Designing a nanobody against a Giardia cystatin domain protein

A leucine in a loop stands out at this site on the cystatin domain-containing protein of Giardia intestinalis. The starting nanobody packs against it from several directions and also hydrogen-bonds to its backbone.

Target sequence: MLVGGWTELAPADINGKVREAAAAKIAEEVSGATIAEVIKASSQVVRGVNTMLLTRLSTGAHYIVVVWFDLKNYVVTTLKEYTGSLASFTWPIRE

Starting nanobody sequence: QVKLEESGGGSVQTGGSLRLTCAASGRTSRIKIVGWFRQAPGKEREFVSGIQWSDGYTGYADSVKGRFTISRDNAKNTVDLQMNSLKPEDTAIYYCAAIARGVRPRPDNFFGYWGQGTQVTVSS

The predicted pose of the binder on its target:
Amino acid sequence: MLVGGWTELAPADINGKVREAAAAKIAEEVSGATIAEVIKASSQVVRGVNTMLLTRLSTGAHYIVVVWFDLKNYVVTTLKEYTGSLASFTWPIRE
Amino acid sequence: QVKLEESGGGSVQTGGSLRLTCAASGRTSRIKIVGWFRQAPGKEREFVSGIQWSDGYTGYADSVKGRFTISRDNAKNTVDLQMNSLKPEDTAIYYCAAIARGVRPRPDNFFGYWGQGTQVTVSS
């Protein structure tokens, strides 16, 4: 269940520039890793658009990525490893 | 359903000004963000400016910042784009677009509703 005005997205509906920004930040921060799969995605319209992704990397690790389109740029505002079970995954509540 | 209609396009000389208006109708209470895009012949459509419906937070592409001003009138359900100091490179079809609650975003864009476009031509 989504909270805070978040709406779930099918991975096929993810904005291409969001994907590019997430991939670039991951490659920069995670030793040149790539995104192997976007497992879940959601978006929120708050002063632009936030997109939250649960990704699996080429290394096998899972990361939560938030990309903010601030009505100009696509900015990664969160890059956090997720080490929990995918079966019990729930979207983190924004603080 | 949200319907968007652009007006105010036309021809001006370099250095001139135009004001575009986007009139929204239908289920306008669902509108969250309105933006302007443009497409010149042979080029990809590009974001120009956007405005948050609720509080007026705005954004601008670098190429227009300082020259264009976006504004909204929630009572009239309109969004205007004041375009000053126009250049030949601003020549394009300008589209109004909206992000609204309950519409799935398209893979290439967050905006689910689009107007028909209005031509802006800036002559040297």
């Amino acid at each position: 269940m989504l909270v805070g005005g978040w709406t779930e997205l099918a991975p096929a509906d993810i904005n291409g520039k969001v994907r590019e920004a997430a991939a670039a930040k991951i490659a920069e921060e995670v030793s040149g890793a790539t995104i192997a799969e976007v497992i879940k995605a959601s978006s929120q319209v708050v002063r632009g658009v936030n997109t939250m992704l649960l990704t699996r990397l080429s290394t096998g690790a899972h990361y939560i990525v938030v990309v903010w389109f601030d009505l100009k740029n696509y900015v990664v505002t969160t890059l956090k490893e997720y080490t929990g079970s995918l079966a019990s995954f729930t979207w983190p509540i924004r603080e | 359903q949200v319907k968007l209609e652009e007006s105010g396009g036309g021809s001006v000389q370099t250095g001139g000004s135009l004001r575009l208006t986007c009139a929204a109708s239908g289920r306008t209470s669902r509108i969250k963000i309105v933006g302007w895009f443009r497409q010149a012949p042979g080029k990809e459509r590009e974001f120009v400016s956007g405005i948050q419906w609720s509080d007026g937070y705005t954004g601008y592409a670098d190429s227009v910042k300082g020259r264009f001003t976006i504004s909204r009138d929630n009572a009239k359900n309109t969004v205007d784009l004041q375009m000053n100091s126009l250049k030949p490179e601003d020549t394009a079809i300008y589209y109004c677009a909206a992000i609204a609650r309950g519409v799935r975003p398209r893979p290439d864009n967050f905006f689910g509703y689009w107007g028909q476009g209005t031509q802006v031509t800036v002559s040297s």

All structures and binding effects here are inferred by computation, and none is observed in an experiment. Residues are numbered sequentially along each chain, not by an antibody scheme.

That leucine is the target's Leu71. Nearby, the target offers the nonpolar Val45, Val49 and Phe69 and the charged Arg47 and Lys72. The binder meets this surface with its framework and its three variable loops, CDR1, CDR2 and CDR3. Every replacement is in the binder, and each mutant is made from and compared with the reference, the best design so far.

1. Q: Summarise the binding consequence of leucine in place of Gln52 together with phenylalanine in place of Pro107. A: Greatly enhanced binding is predicted. In CDR2, Gln52 hydrogen-bonds to the backbone of target Arg47 and Gly48, whereas leucine packs against target Val46 and Arg47. In CDR3, Pro107 rests on target Asp13 and shares a backbone hydrogen bond with target Gly16, whereas phenylalanine finds no lasting partner. Nonpolar packing at 52 or a freer backbone at 107 could be responsible, but neither replacement is tested alone. Both carry forward in the new reference.

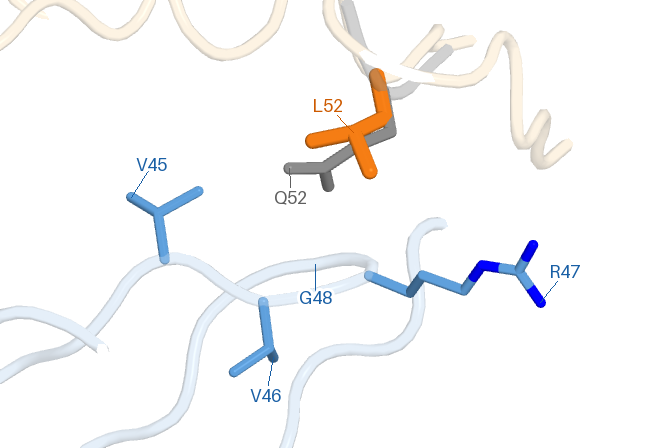
Leucine in place of Gln52 beside target Val45, Val46, Arg47 and Gly48, with the old side chain gray, the new one orange and the target's residues blue. In every panel, a dashed line is a polar contact in that particular model; the discussion ignores those that don't recur across predictions.

2. Q: Could glutamate in place of Tyr57 weaken the interaction with the target? A: Yes, it is predicted to weaken it severely. This CDR2 tyrosine lies against target Arg47 and Leu71 and hydrogen-bonds to the backbone of target Asp70. With glutamate, the binder cannot be placed reliably. An acid near an arginine may look attractive, but it probably cannot make up for the ring's broad packing surface.

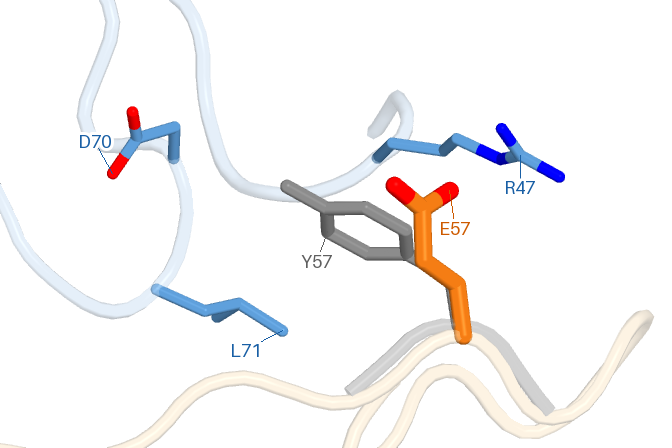
Glutamate in place of Tyr57, laid onto the reference pose, with target Arg47, Asp70 and Leu71.

3. Q: Determine whether binding rises with glutamate in place of Gly59 and tyrosine in place of Phe110. A: No, predicted binding falls steeply. Gly59 in CDR2 only grazes target Leu71, while Phe110 in CDR3 nestles among target Asn15, Val18, Val49, Phe69 and Tyr74. The mutant yields no dependable model of the complex. Both replacements add bulk and polarity near nonpolar surfaces, so either could be at fault.

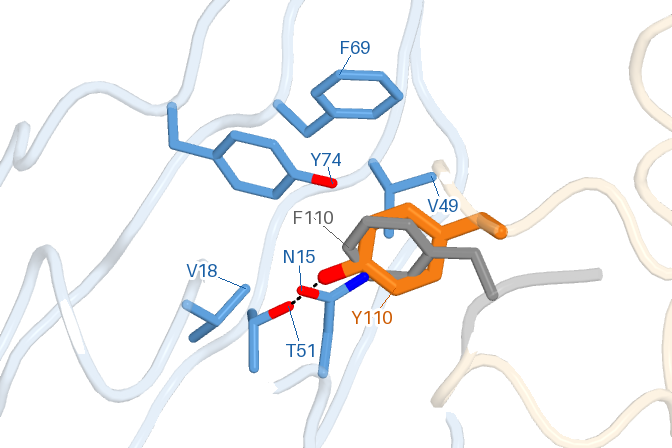
Tyrosine in place of Phe110, with target Asn15, Val18, Val49, Thr51, Phe69 and Tyr74.

4. Q: Assess whether the mutant with tyrosine in place of Arg101 is likely to gain or lose affinity. A: Likely neither; computed affinity stays about the same. Neither side chain at this CDR3 position keeps hold of the target, which may be why trading a charge for a ring matters so little. The reference keeps Arg101.

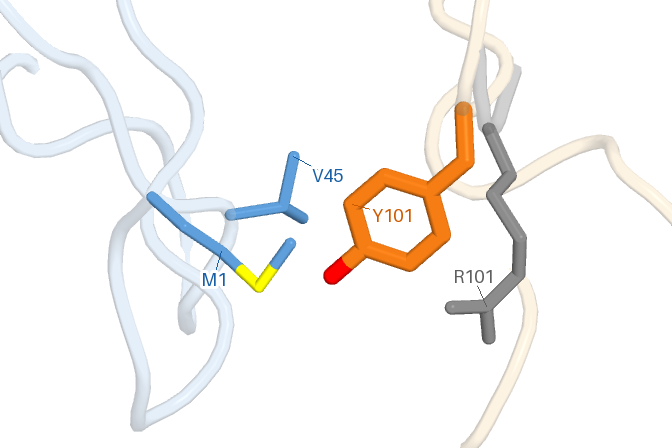
Tyrosine in place of Arg101, with target Met1 and Val45.

5. Q: Would asparagine in place of Gly59 strengthen how the binder grips the target? A: No, the modelled grip is much weaker. Where glycine merely brushes target Leu71, asparagine packs against it and hydrogen-bonds to the backbone of target Asp70. Binder Phe47, Phe107 and Phe111 also find new contacts. However, binder Tyr57 and Tyr60 lose their hydrogen bonds to the backbone of target Asp70 and Leu71, and Phe47 leaves target Phe69. The added side chain seems to disturb a close fit that is worth more than the gains.

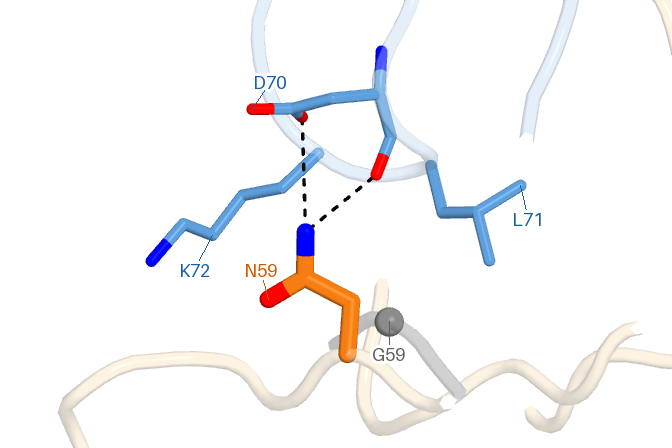
Asparagine in place of Gly59, with target Asp70, Leu71 and Lys72.

6. Q: Summarise the binding consequence of threonine in place of Ile33. A: Sharply reduced binding is predicted. Ile33 in CDR1 fits against target Val45, Gly48 and Leu71, and with threonine the binder's position becomes uncertain. Threonine is smaller and carries a hydroxyl, which probably makes it a poor cover for this nonpolar patch.

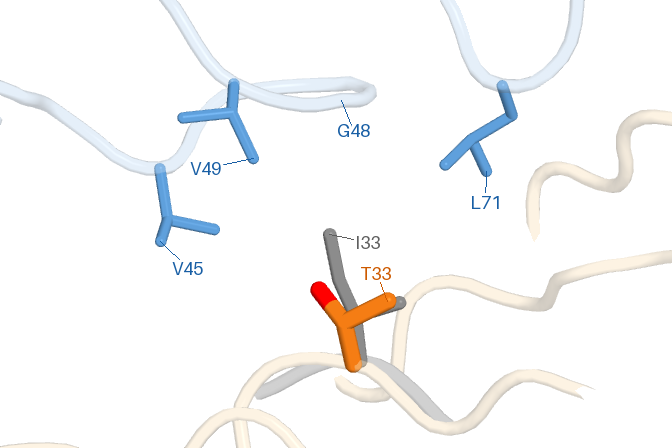
Threonine in place of Ile33, laid onto the reference pose, with target Val45, Gly48, Val49 and Leu71.

7. Q: Could alanine in place of Thr58 weaken the interaction with the target? A: Unlikely; it is expected to stay similar. Both residues at this CDR2 position make only glancing contact with target Leu71, so threonine's hydroxyl and methyl groups appear to add little. Thr58 stays in the reference.

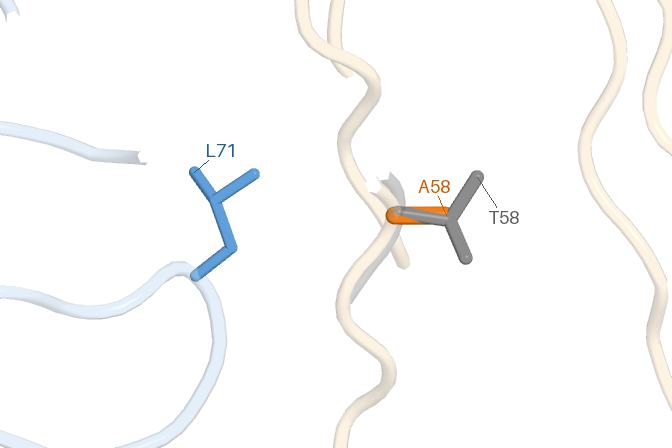
Alanine in place of Thr58, with target Leu71.

8. Q: Determine whether binding rises with glutamine in place of Ile33. A: No, computed binding falls a long way. Isoleucine's packing against target Val45, Gly48 and Leu71 gives way to a complex too uncertain to interpret. Glutamine has ample length, but its flexible chain and polar amide presumably suit this patch less well than a branched hydrocarbon.

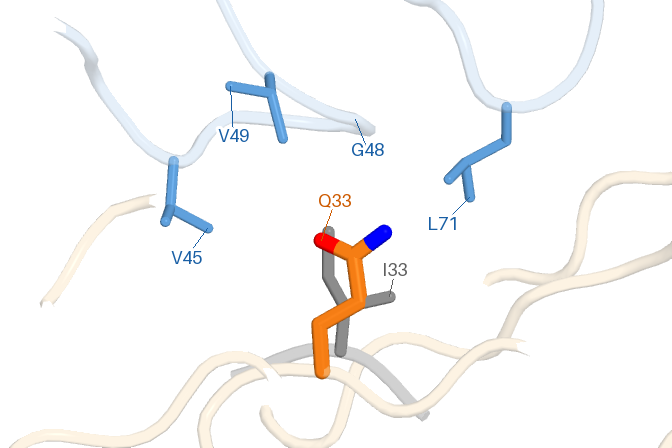
Glutamine in place of Ile33, with target Val45, Gly48, Val49 and Leu71.

9. Q: Assess whether the mutant with proline in place of Phe110 is likely to gain or lose affinity. A: It is predicted to lose a great deal. Of the target residues around the phenylalanine, proline reaches only Val49, giving up Asn15, Val18, Phe69 and Tyr74. A new contact between binder Ile99 and target Val45 does not compensate. Proline probably leaves this pocket mostly empty and may also bend CDR3.

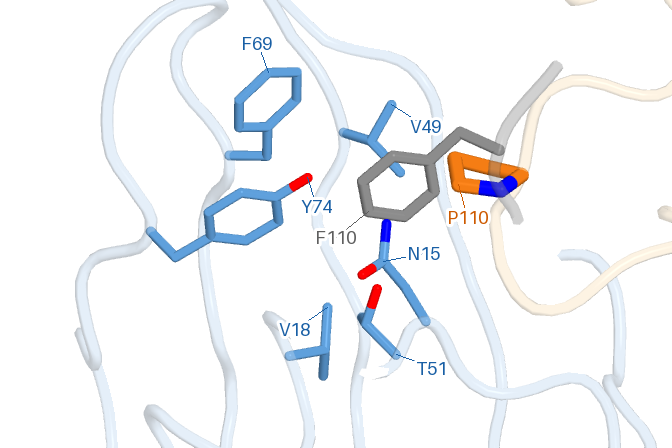
Proline in place of Phe110, with target Asn15, Val18, Val49, Thr51, Phe69 and Tyr74.

10. Q: Would valine in place of Ile33 strengthen how the binder grips the target? A: No, it is predicted to weaken the grip greatly. Isoleucine spans target Val45, Gly48 and Leu71, but valine gives no trustworthy placement. Because valine is also nonpolar and branched, and only one carbon smaller, the patch seems to need isoleucine's reach as well as its greasiness.

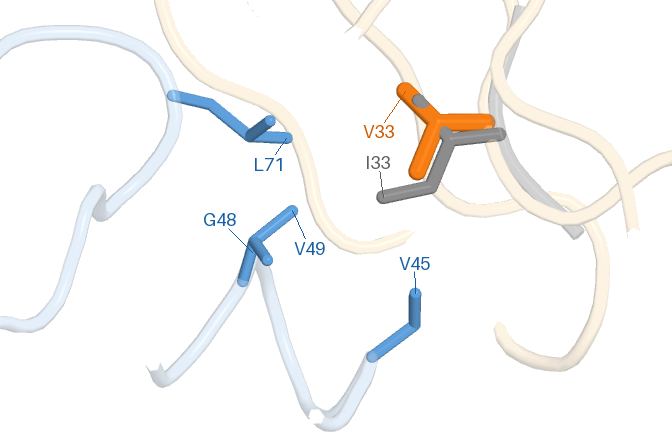
Valine in place of Ile33, with target Val45, Gly48, Val49 and Leu71.

11. Q: Summarise the binding consequence of tyrosine in place of Phe110 on its own. A: Reduced binding is predicted. Tyrosine keeps target Asn15 and Val49 and hydrogen-bonds to target Thr51, while binder Asp108 comes against Asn15. Yet packing with target Val18, Phe69 and Tyr74 disappears, suggesting that accommodating the hydroxyl pulls the ring out of position. The loss is smaller than in mutant 3, so Glu59 probably adds harm of its own there.

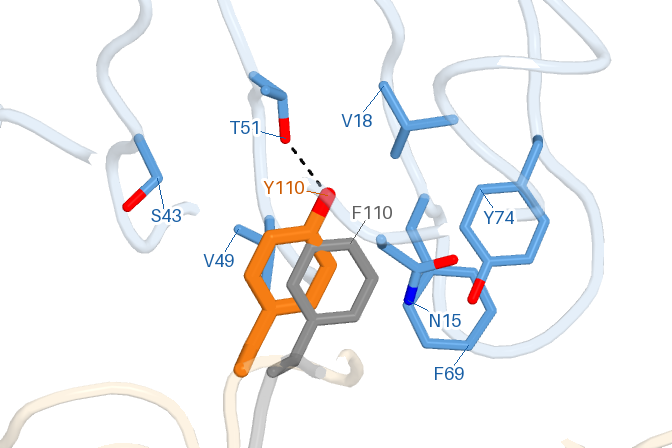
Tyrosine in place of Phe110, with target Asn15, Val18, Ser43, Val49, Thr51, Phe69 and Tyr74.

12. Q: Could leucine in place of Gly50 weaken the interaction with the target? A: Yes, a far weaker interaction is expected. Gly50 in CDR2 just skims target Leu71, and the leucine mutant settles into no convincing arrangement. There are no new contacts to inspect, but a plausible reading is that glycine leaves room that the target's loop needs.

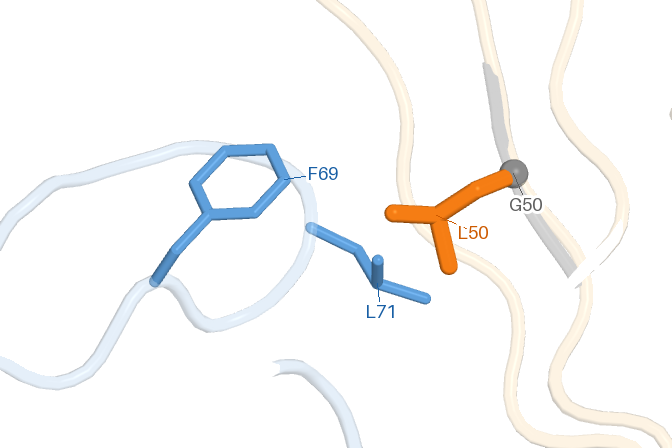
Leucine in place of Gly50, laid onto the reference pose, with target Phe69 and Leu71.

13. Q: Determine whether binding rises with leucine in place of Phe110. A: No, modelled binding falls. Leucine retains target Asn15, Val49 and Phe69 but misses Val18 and Tyr74. New hydrogen bonds, from binder Asp108 to target Asn15 and from binder Asn109 to the backbone of target Asp13 and Ile14, do not close the gap. Leucine apparently fills the pocket better than proline but less fully than phenylalanine.

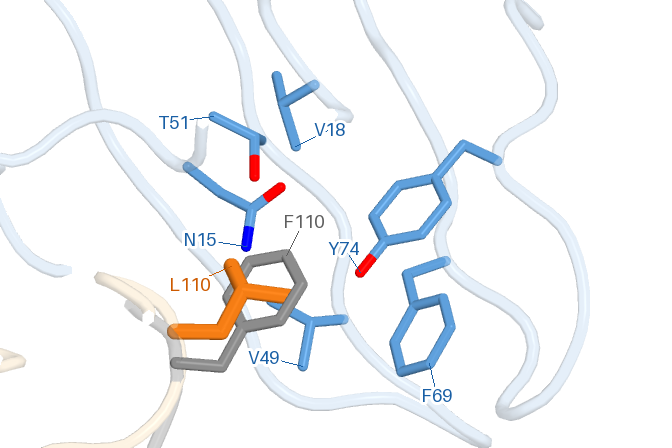
Leucine in place of Phe110, with target Asn15, Val18, Val49, Thr51, Phe69 and Tyr74.

14. Q: Assess whether the mutant with arginine in place of Trp53 is likely to gain or lose affinity. A: It is predicted to gain affinity. Neither residue at this CDR2 position touches the target consistently, so the contacts do not explain the gain. Arg53 joins Leu52 and Phe107 in the new reference.

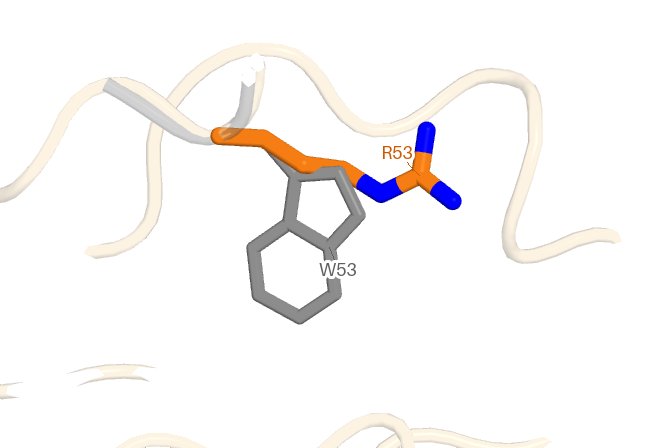
Arginine in place of Trp53, with no target residue near enough to be drawn.

15. Q: Would leucine in place of Gly59 plus aspartate in place of Phe110 strengthen how the binder grips the target? A: No, the computed grip is far weaker. Leu59 presses on target Leu71, which glycine hardly meets. Asp110 hydrogen-bonds to target Asn15 and Tyr74 and still lies against Val49, Phe69 and Tyr74, but loses Val18. The binder shifts: its Ile99 and Phe111 gain contacts, its Phe47 trades target Phe69 for Lys72, and its Tyr57 lets go of target Asp70 and Leu71. Crowding at 59 and a charge in a largely nonpolar pocket are both plausible causes, and this mutant cannot separate them.

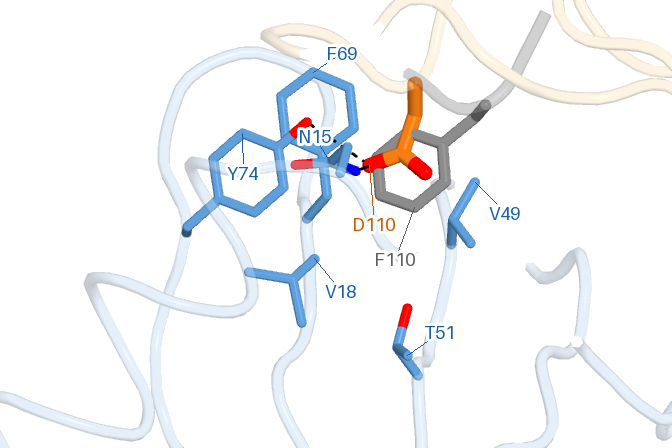
Aspartate in place of Phe110, with target Asn15, Val18, Val49, Thr51, Phe69 and Tyr74.

16. Q: Summarise the binding consequence of arginine in place of Tyr57. A: Strongly reduced binding is predicted. Arginine still packs against target Arg47 and bonds to the backbone of target Asp70, and it adds a bond to the Arg47 backbone. However, it brings two positive charges together and abandons target Leu71, while binder Tyr60 loses its backbone bond to that leucine. Since glutamate also fares badly, the position seems to favor a neutral ring over either charge.

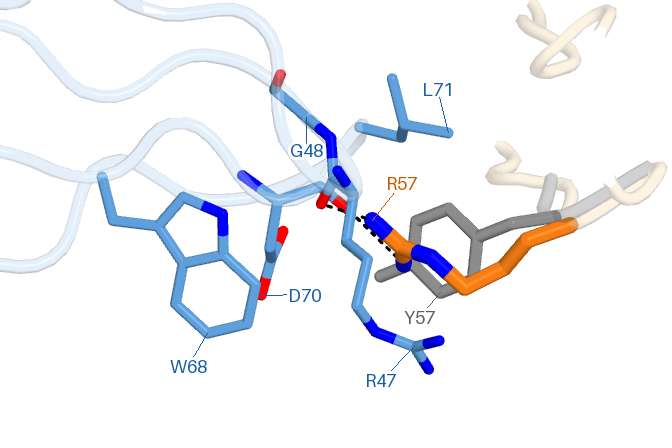
Arginine in place of Tyr57, with target Arg47, Gly48, Trp68, Asp70 and Leu71.

17. Q: Could serine in place of Asn109 weaken the interaction with the target? A: Unlikely; it is predicted to strengthen it greatly. Asn109 in CDR3 lightly touches target Asn15, and serine makes similarly faint contact with target Asp13 and Asn15. Binder Phe110 also stops packing against Asn15. These small changes do not account for so large a gain, though a smaller side chain may let the loop settle more comfortably. Ser109 carries forward in the new reference.

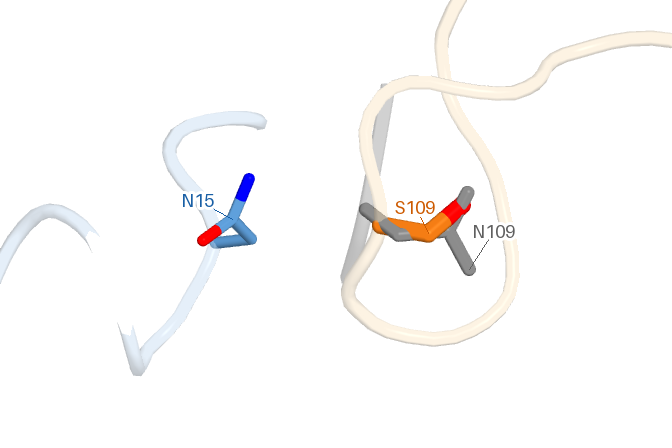
Serine in place of Asn109, with target Asn15.

18. Q: Determine whether binding rises with glycine in place of Leu52. A: No, predicted binding drops sharply. In the current reference Leu52 leans on target Arg47, whereas glycine keeps no contact. Binder Asp55 gains a hydrogen bond to the Arg47 backbone and binder Tyr57 packs against target Asp70, but binder Pro105 loses target Leu9. Glycine probably removes useful packing and may loosen CDR2, so Leu52 stays.

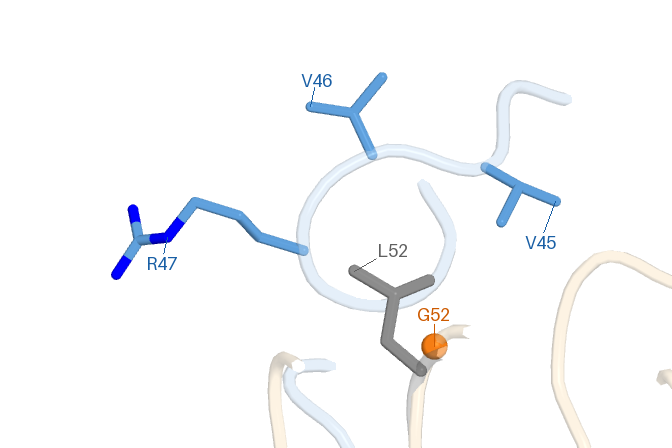
Glycine in place of Leu52, with target Val45, Val46 and Arg47.

The best design overall is mutant 17, with leucine in place of Gln52, arginine in place of Trp53, phenylalanine in place of Pro107 and serine in place of Asn109. It is predicted to bind far better than the starting nanobody, and its interface is modelled with confidence.

Final nanobody sequence: QVKLEESGGGSVQTGGSLRLTCAASGRTSRIKIVGWFRQAPGKEREFVSGILRSDGYTGYADSVKGRFTISRDNAKNTVDLQMNSLKPEDTAIYYCAAIARGVRPRFDSFFGYWGQGTQVTVSS

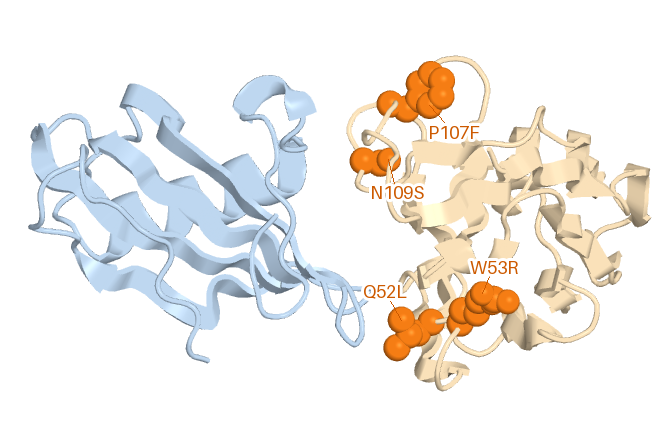
The whole final complex, with the target pale blue, the binder pale orange and the side chains that differ from the start as orange spheres.

What does this target want from a binder? The predictions favor closely fitted packing: isoleucine at 33 against target Val45, Gly48 and Leu71, tyrosine at 57 across target Arg47 and Leu71, and phenylalanine at 110 among target Val18, Val49, Phe69 and Tyr74. They favor leucine at 52 beside target Arg47, and glycine at 50 and 59, probably so that target Leu71 can come close enough to bond with the backbone of binder Tyr60. Salt bridges from binder Asp55, Asp62 and Arg104 to target Arg47, Lys72 and Asp13, respectively, accompany this packing, though no mutant replaces those residues. Arginine at 53 and serine at 109 are also favored, for reasons the contacts leave open.

The predictions argue against adding bulk at binder positions 50 and 59, putting a charge at 57, stripping the side chain from 52, or using smaller or more polar residues at 33 and 110. At this site, they repeatedly favor preserving the close fit over adding a hydrogen bond that disturbs it.